Designing an antibody Fv against mitochondrial glutathione S-transferase 3

This site poses a problem of mixed charge: lysines, acids and amides lie close together across helices and loops, with little hydrophobic surface. A binder must repay the cost of displacing water from these groups. The target is metazoan mitochondrial glutathione S-transferase 3, possibly one domain of it. All structures and binding effects here come from computer prediction rather than measurement.

Target sequence: MPVLSKCITVPDGYGYVVLAGIGHVFLNTWLAMKVVNARKKYKIEYPTMYSADNQDFNCIQRAHQNTLENYPTYLFLLLVGGLQYPKIVAGTGAFYIVCRIIYAKGYYTGEPKNRIYGAATSHIAEIVLLGSVVSWAFHELQWVSE

Starting design: VH: EVQLQQSGPELVKPGASVKMSCKASGYTFTDYAIHWVKQKPGQGLEWIGYIATADGETKYNEKFKGKATLTSDKSSSTAYMELSSLTSEDSAVYYCARNSSFDYWGQGTLVTVSA VL: DIVMTQSPATLSVTPGDRVSLSCRASQSIDDSVHWYRQKSHESPRLLIKYGDELASGIPSRFSGSGSGSDFTLSINSVEPEDVGVYYCQNSDTDSRTFGSGTKLEIK

This is the structural model for those sequences.
Amino acid sequence: MPVLSKCITVPDGYGYVVLAGIGHVFLNTWLAMKVVNARKKYKIEYPTMYSADNQDFNCIQRAHQNTLENYPTYLFLLLVGGLQYPKIVAGTGAFYIVCRIIYAKGYYTGEPKNRIYGAATSHIAEIVLLGSVVSWAFHELQWVSE
Amino acid sequence: EVQLQQSGPELVKPGASVKMSCKASGYTFTDYAIHWVKQKPGQGLEWIGYIATADGETKYNEKFKGKATLTSDKSSSTAYMELSSLTSEDSAVYYCARNSSFDYWGQGTLVTVSA
Amino acid sequence: DIVMTQSPATLSVTPGDRVSLSCRASQSIDDSVHWYRQKSHESPRLLIKYGDELASGIPSRFSGSGSGSDFTLSINSVEPEDVGVYYCQNSDTDSRTFGSGTKLEIK
């Protein structure tokens, strides 16, 4: 007896969504390498997460950790939102990555307040991605016309 | 406009104790440790220790263990250093400084120990 | 303890000169050096952190170089406002010793 199932088809251009996701893999690697180099420079041994007195290190670590904290949400929004609007979501996903780079460079100044522009712009990108996910869900549930 | 404003000069007798303050403004106090540095007249600088203002963790130069005690108060954004059992060797200007790089310094507190 | 040895003790220069101040650590501290200037009757001011990073608000005529145990602070065109005592500091987490200082004077 065959099992009844539904299929999700990927739209044309979904490859761009995947490429945006790959871009975030490189972002994660770059941030991790910044932390590795900072541990060597500031003499912060593993497994210490944050220094008691070195805020320059803590800023670098926080830029990496905050990006990892948001990464699962980003992946969900990117991959599902891309099913609805693949090119818009891919472009917005790439913009988000640029915003995270600005966020990290703001932290790398050693003054946490300098991250705010990158943080705010990345949240705008997240809202766009969220709207695409909600749209997909409403169309799948047939709450809106196709 | 980061500022570290230190308490005024102290004239004290040998054997007494003194407690000085370092009030921070222009930034979030708990974001940075406060370090303390000693400078005897006409001489160089010596690191005393730090207090991590977020959780109260302290670390001292071995030379100053038992001499200096570091505390802080988050609600007033103020760090304190108490020097005990004062001798003439303790006569100096004492600075507070922010972060491990000492990126901002207070104006100094002169302590004079005189019989 | 790591001893930081500064030379020369005093340096007299003419405005516009390029000068170099030397600092030697008694053992390798990689890039773990900070440089400060203390003007007469003032607190020290951070100039260079971690060997070569210019501190915020410091003019670009200041630069730092070196690694391991030999470090240099350079001023590529000395100005009258640069008079003062310059200190290097070992910024290693277990030792934070300062050098004895180099006094910079204008002739």
């Amino acid at each position: 007896m065959p099992v009844l199932s539904k299929c999700i088809t990927v739209p044309d251009g979904y490859g761009y969504v995947v490429l945006a996701g790959i871009g975030h893999v490189f972002l994660n690697t770059w941030l991790a390498m910044k932390v590795v180099n900072a541990r060597k420079k500031y003499k912060i041994e593993y497994p210490t997460m944050y220094s008691a007195d070195n805020q320059d290190f803590n800023c670098i670590q926080r830029a990496h950790q905050n990006t990892l904290e948001n990464y699962p949400t980003y992946l969900f929004l990117l991959l599902v939102g891309g099913l609805q609007y693949p090119k818009i979501v891919a472009g917005t996903g790439a913009f988000y990555i640029v915003c995270r780079i600005i966020y990290a460079k703001g932290y790398y100044t050693g003054e946490p307040k300098n991250r705010i522009y990158g943080a705010a712009t990345s949240h705008i990108a997240e809202i766009v991605l969220l709207g695409s996910v909600v749209s997909w869900a409403f169309h799948e549930l047939q709450w809106v016309s196709e | 406009e980061v500022q570290l404003q230190q308490s005024g000069p102290e004239l004290v007798k040998p054997g007494a104790s003194v407690k000085m303050s370092c009030k921070a403004s222009g930034y979030t106090f708990t974001d940075y440790a406060i370090h303390w540095v000693k400078q005897k007249p006409g001489q160089g600088l010596e690191w005393i220790g730090y207090i991590a203002t977020a959780d109260g963790e302290t670390k001292y130069n071995e030379k100053f263990k038992g001499k200096a005690t570091l505390t802080s108060d988050k609600s007033s954004s103020t760090a304190y250093m108490e020097l005990s059992s004062l001798t003439s060797e303790d006569s100096a200007v004492y600075y507070c400084a922010r972060n491990s790089s000492f990126d901002y310094w207070g104006q100094g507190t002169l302590v004079t120990v005189s019989a | 303890d790591i001893v930081m040895t500064q030379s020369p003790a005093t340096l007299s220069v003419t405005p516009g000169d390029r000068v170099s101040l030397s600092c030697r650590a008694s053992q390798s501290i990689d890039d773990s050096v900070h440089w400060y200037r203390q003007k007469s009757h003032e607190s020290p001011r951070l100039l260079i952190k971690y060997g070569d990073e210019l501190a915020s608000g410091i003019p670009s005529r200041f630069s730092g170089s070196g690694s391991g145990s030999d470090f240099t602070l350079s001023i590529n065109s000395v100005e009258p406002e640069d008079v003062g005592v310059y200190y290097c500091q070992n910024s290693d987490t277990d030792s934070r010793t300062f050098g004895s200082g180099t006094k910079l004077e204008i002739k």

H: and L: mark the binder's heavy and light chains, each numbered sequentially; unprefixed residues belong to the target. Each trial modifies the incumbent, the best design so far, and its substitutions are carried forward only if it takes over.

1. Problem: What follows from phenylalanine in place of both H:Tyr50 and L:Tyr50, lysine in place of H:Ser100 and glutamate in place of L:Asp30? Solution: Computed binding goes up, and this becomes the incumbent. The rings still pack, H:Phe50 against Ala52 and Asp53, L:Phe50 against Lys41 and Tyr42. H:Lys100 keeps a backbone hydrogen bond to Asp53, and L:Glu30 keeps the Lys43 salt bridge. Two hydrogen bonds to Asn54 disappear, so the contacts leave the gain unexplained.

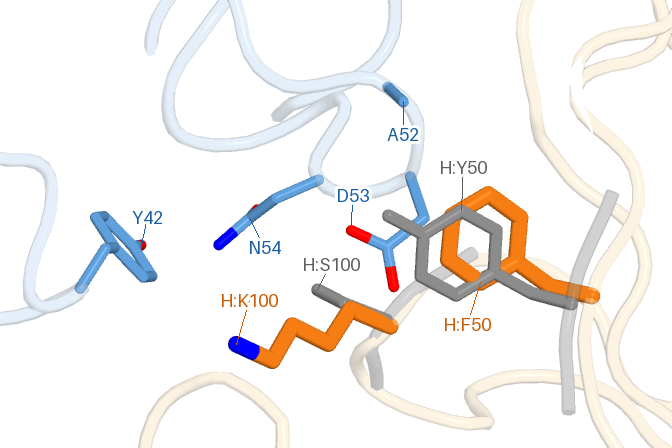
Lysine in place of H:Ser100 and phenylalanine in place of H:Tyr50 near Ala52, Asp53 and Asn54, with old side chains gray, new ones orange and target residues blue. In every panel, a dashed line is a polar contact in that particular model; the description keeps to bonds found in a majority of the models.

2. Problem: How does the design fare with glycine in place of H:Tyr32, aspartate in place of H:Ala33, lysine in place of H:Arg98 and serine in place of L:Glu30? Solution: It scores far below the incumbent, with no reliable placement. Plausibly, glycine forfeits packing on Gln55, the new acid repels Asp53, and serine cannot replace the Lys43 salt bridge.

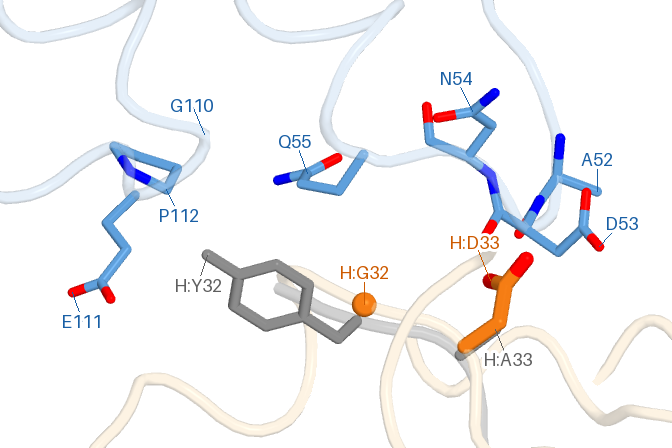
Glycine in place of H:Tyr32 and aspartate in place of H:Ala33, overlaid on the earlier pose near Asp53, Gln55 and Gly110.

3. Problem: What about lysine in place of H:His35, tyrosine in place of H:Phe50, histidine in place of H:Asn99 and tyrosine in place of L:Ser32? Solution: The variant underperforms badly in silico, and its pose is uncertain. H:His35 had hydrogen-bonded to Asp53, H:Asn99 to Asp56 and the Gln55 backbone, and L:Ser32 to Lys43. Differently shaped replacements may miss these partners.

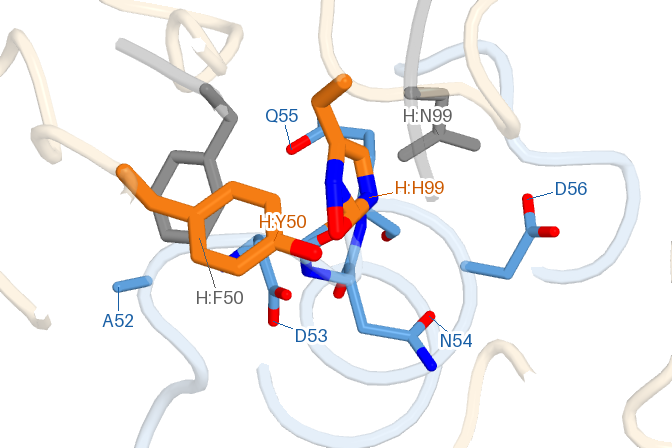
Histidine in place of H:Asn99 and tyrosine in place of H:Phe50, near Ala52, Asp53, Gln55 and Asp56.

4. Problem: What results from threonine in place of H:Asp31, leucine in place of H:Tyr32 and lysine in place of both H:Phe50 and L:Arg96? Solution: Computed binding goes down sharply. The pose shifts, and although H:Lys50 pairs with Asp53, L:Lys96 loses arginine's bridge to that acid. Hydrogen bonds from H:Asp31 to Gln55, H:Tyr32 to Gly110 and H:Asn99 to Asp56 also go. The new contacts apparently cannot compensate.

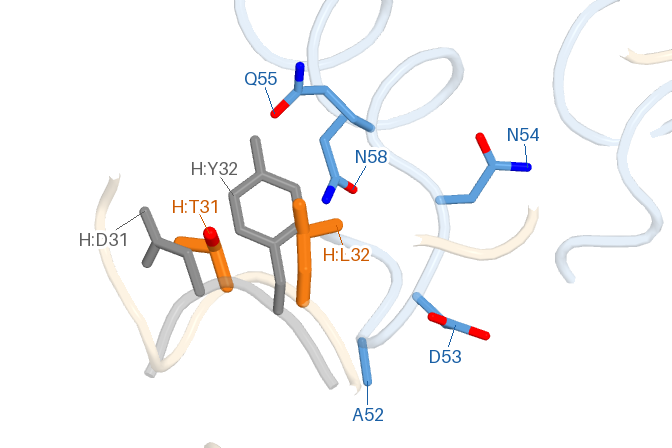
Leucine in place of H:Tyr32 and threonine in place of H:Asp31 near Asp53, Asn54 and Gln55, with the old binder overlaid on the new pose.

5. Problem: What happens with tyrosine in place of H:Gly26, arginine in place of H:Lys100 and leucine in place of L:Phe50? Solution: Computed binding holds level, and the incumbent stays. H:Tyr26 makes no lasting contact, and L:Leu50 packs on Lys41 and Tyr42 as the ring did. H:Arg100 keeps the backbone bond and adds a salt bridge to Asp53, without net benefit in this combination.

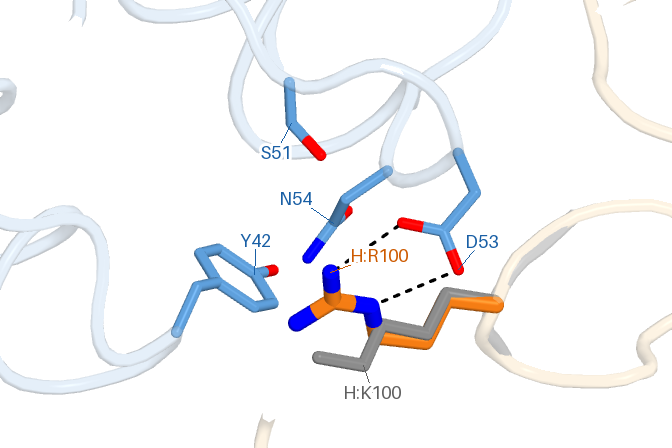
Arginine in place of H:Lys100, near Asp53 and Asn54.

6. Problem: What comes of glutamate in place of H:Asp31, lysine in place of both H:Phe50 and H:Arg98, and asparagine in place of L:Phe50? Solution: It scores far below the incumbent and yields no dependable pose. Both rings give way to polar groups, probably weakening the packing on Ala52 and Asp53, and on Lys41 and Tyr42. H:Arg98 only grazed Glu111 at this stage.

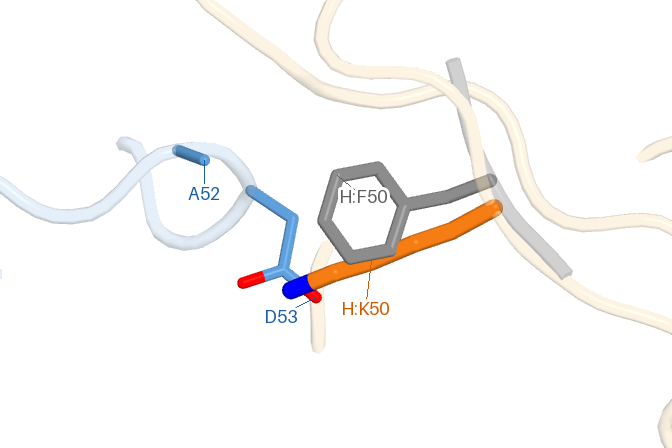
Lysine in place of H:Phe50, overlaid on the earlier pose beside Ala52 and Asp53.

7. Problem: What is the effect of asparagine in place of H:Asp55, glycine in place of L:Asp31 and asparagine in place of L:Ser32? Solution: The variant outperforms the incumbent in silico and replaces it. L:Gly31 forms a backbone-to-backbone hydrogen bond with Lys41, where aspartate had no steady contact. L:Asn32 trades serine's bond to Lys43 for packing on Tyr42 and a bond to its backbone. Flexible glycine may let this light-chain loop settle closer, offsetting the loss of L:Glu30's salt bridge. H:Asn55 stays off the interface.

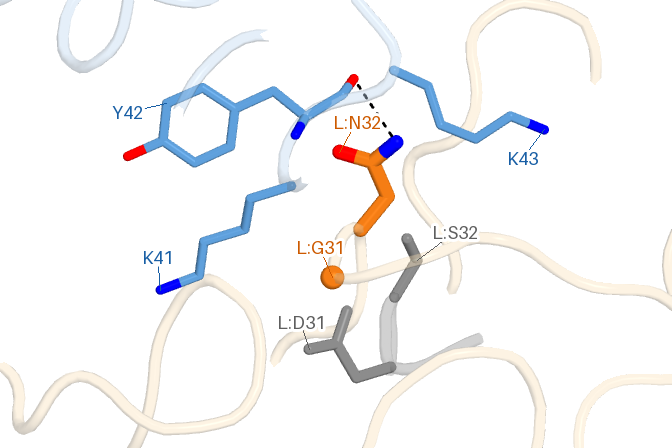
Asparagine in place of L:Ser32 and glycine in place of L:Asp31, beside Lys41, Tyr42 and Lys43.

8. Problem: How do leucine in place of H:Phe102 and aspartate in place of L:Thr93 fare? Solution: The pair scores above the incumbent and is carried forward. Neither old residue touched the target steadily, nor does H:Leu102, while L:Asp93 brings a like charge near Asp53. The contacts do not account for the predicted gain.

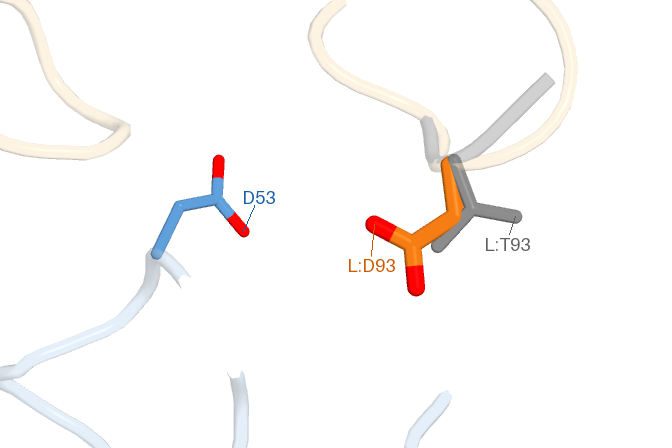
Aspartate in place of L:Thr93, near Asp53.

9. Problem: What follows from tyrosine in place of both H:Phe50 and L:Lys49, with glutamine in place of L:Arg96? Solution: Computed binding goes down steeply. Salt bridges from L:Lys49 to Asp56 and L:Arg96 to Asp53 fade to glancing contacts, and H:His35 loses its bond to Asp53, although H:Lys100 now bridges that acid. H:Tyr50 packs as phenylalanine did, so the lost positive charges are the likelier cause.

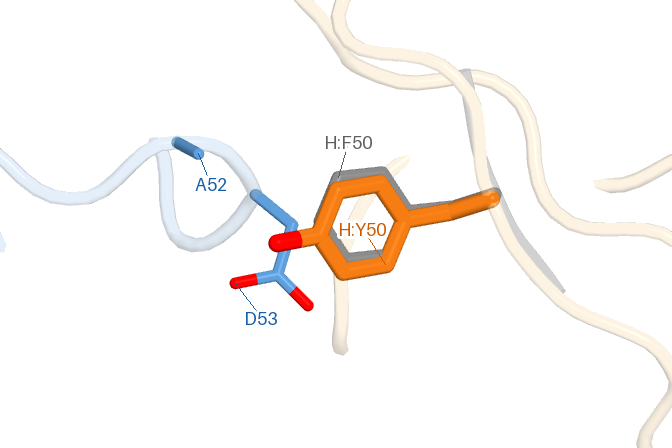
Tyrosine in place of H:Phe50, beside Ala52 and Asp53.

10. Problem: What about arginine in place of both H:Asn99 and L:Asp92, and serine in place of both L:Gly31 and L:Asp52? Solution: This underperforms by a wide margin in silico, with no trustworthy pose. L:Asp52 had paired with Lys41 and L:Asp92 with Lys43; one charge is now erased and the other reversed. Arginine may also be too long for H:Asn99's place beside Gln55 and Asp56.

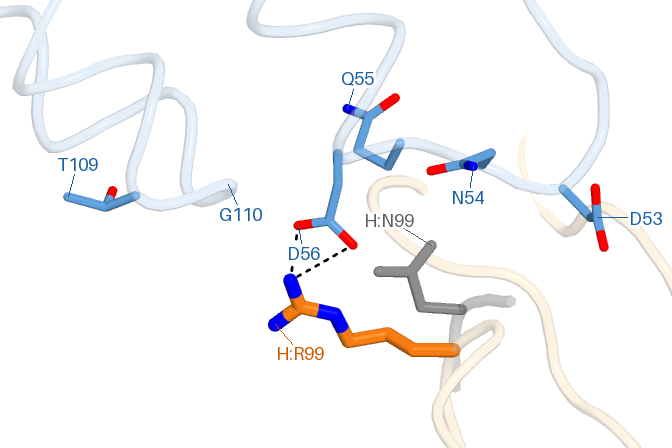
Arginine in place of H:Asn99, near Gln55 and Asp56.

11. Problem: What results from glycine in place of H:Asp31, valine in place of H:Tyr32, phenylalanine in place of H:Asn99 and proline in place of L:Asp52? Solution: It scores far below the incumbent. H:Gly31 and H:Val32 merely brush Gln55, and H:Phe99 packs there without asparagine's hydrogen bonds. Salt bridges from L:Asp52 to Lys41 and H:Arg98 to Glu111 vanish too. Nonpolar side chains seem poor partners for this polar stretch.

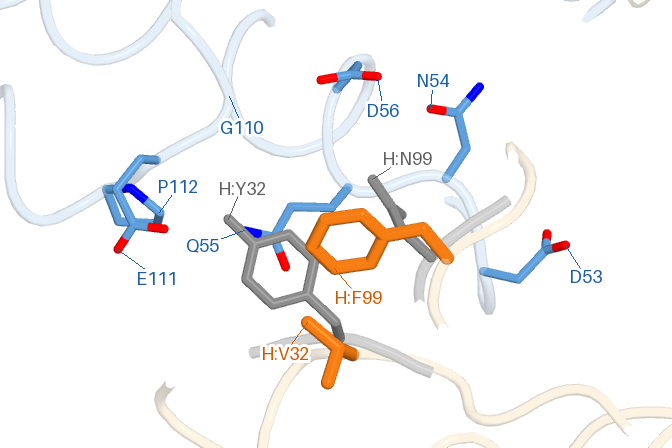
Phenylalanine in place of H:Asn99 and valine in place of H:Tyr32, near Gln55, Asp56 and Glu111.

12. Problem: What happens with leucine in place of both H:Phe50 and L:Phe50, and glutamate in place of L:Asp92? Solution: Computed binding goes down heavily, and the pose is unresolved. L:Leu50 was tolerated in trial 5, but phenylalanine there now packs on Tyr42, Asn54 and Asp56 and may be harder to replace. Losing the heavy-chain ring or lengthening Lys43's acidic partner could equally be responsible.

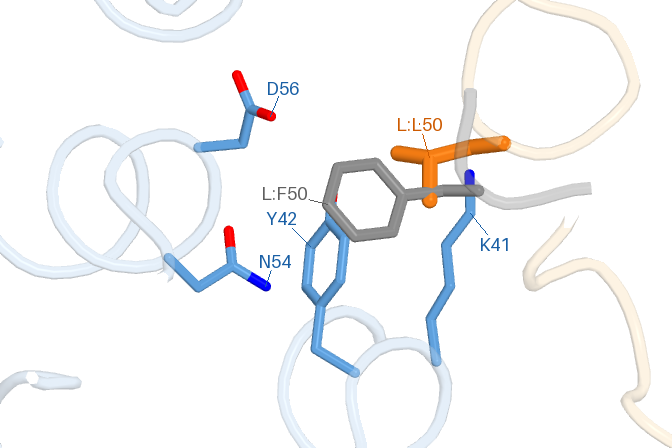
Leucine in place of L:Phe50, near Lys41, Tyr42, Asn54 and Asp56.

13. Problem: What comes of asparagine in place of H:Arg98, methionine in place of L:Phe50 and glutamate in place of L:Asp92? Solution: The design underperforms severely in silico. H:Asn98 loses the Glu111 bridge, and L:Glu92 only packs on Lys43, which pairs with L:Glu30 instead. L:Met50 touches Lys41 and Tyr42 but not Asn54 or Asp56. L:Gly31 and L:Asn32 lose their bonds to the target backbone, suggesting a disturbed light-chain fit.

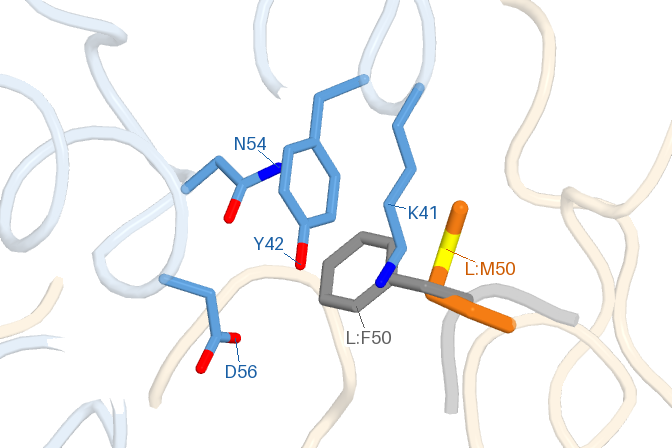
Methionine in place of L:Phe50, near Lys41, Tyr42, Asn54 and Asp56.

14. Problem: How do phenylalanine in place of H:Tyr32 and alanine in place of H:Lys100 fare? Solution: They score about even with the incumbent, which stays. H:Phe32 gives up hydrogen bonds to Gly110 and Glu111 but packs on Gln55 and Pro112. H:Ala100 retains lysine's packing and backbone bond to Asp53. The ring and the backbone thus appear to matter more than the hydroxyl and the charge.

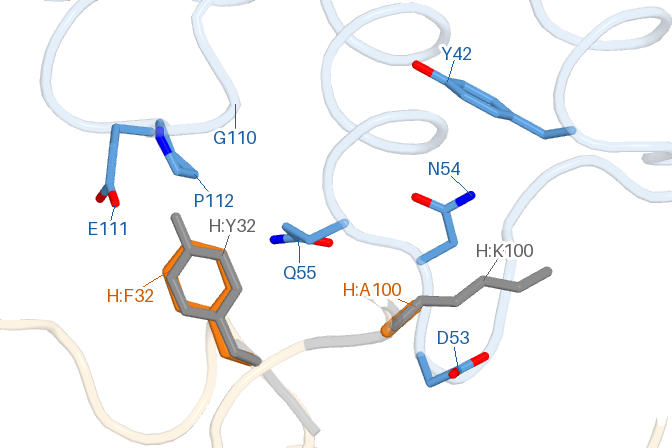
Phenylalanine in place of H:Tyr32 and alanine in place of H:Lys100, near Asp53, Gln55 and Pro112.

The best design comes from trial 8 and carries the substitutions of trials 1, 7 and 8. Its computed binding is far above the start's, with a confidently predicted interface.

Final design: VH: EVQLQQSGPELVKPGASVKMSCKASGYTFTDYAIHWVKQKPGQGLEWIGFIATANGETKYNEKFKGKATLTSDKSSSTAYMELSSLTSEDSAVYYCARNKSLDYWGQGTLVTVSA VL: DIVMTQSPATLSVTPGDRVSLSCRASQSIEGNVHWYRQKSHESPRLLIKFGDELASGIPSRFSGSGSGSDFTLSINSVEPEDVGVYYCQNSDDDSRTFGSGTKLEIK

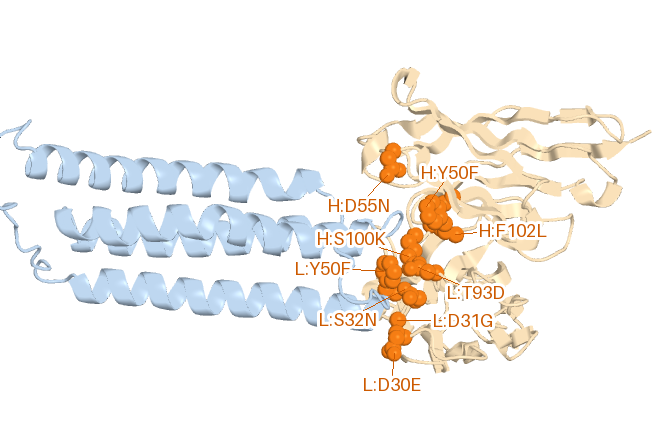
The final complex, with the target pale blue, the binder pale orange and side chains differing from the start as orange spheres.

Every trial combines substitutions, so individual preferences remain inferences. Around Asp53 and Asp56, the predictions favor positive partners at L:Arg96 and L:Lys49, with compact hydrogen bonders at H:His35 and H:Asn99 and a small H:Ala33. H:Lys100 bonds through its backbone and tolerates alanine or arginine. Glu111 pairs with H:Arg98.

Lys41 and Lys43 appear to want acids, supplied by L:Asp52, L:Glu53 and L:Asp92, while L:Gly31 and L:Asn32 engage the backbone of Lys41 and Tyr42. Aromatic rings are favored at H:Tyr32, H:Phe50 and L:Phe50, though leucine passes once at the last.

The predictions argue against neutralizing or reversing the paired charges, enlarging H:Asn99, or exchanging the rings for small or polar side chains, even when a new salt bridge appears.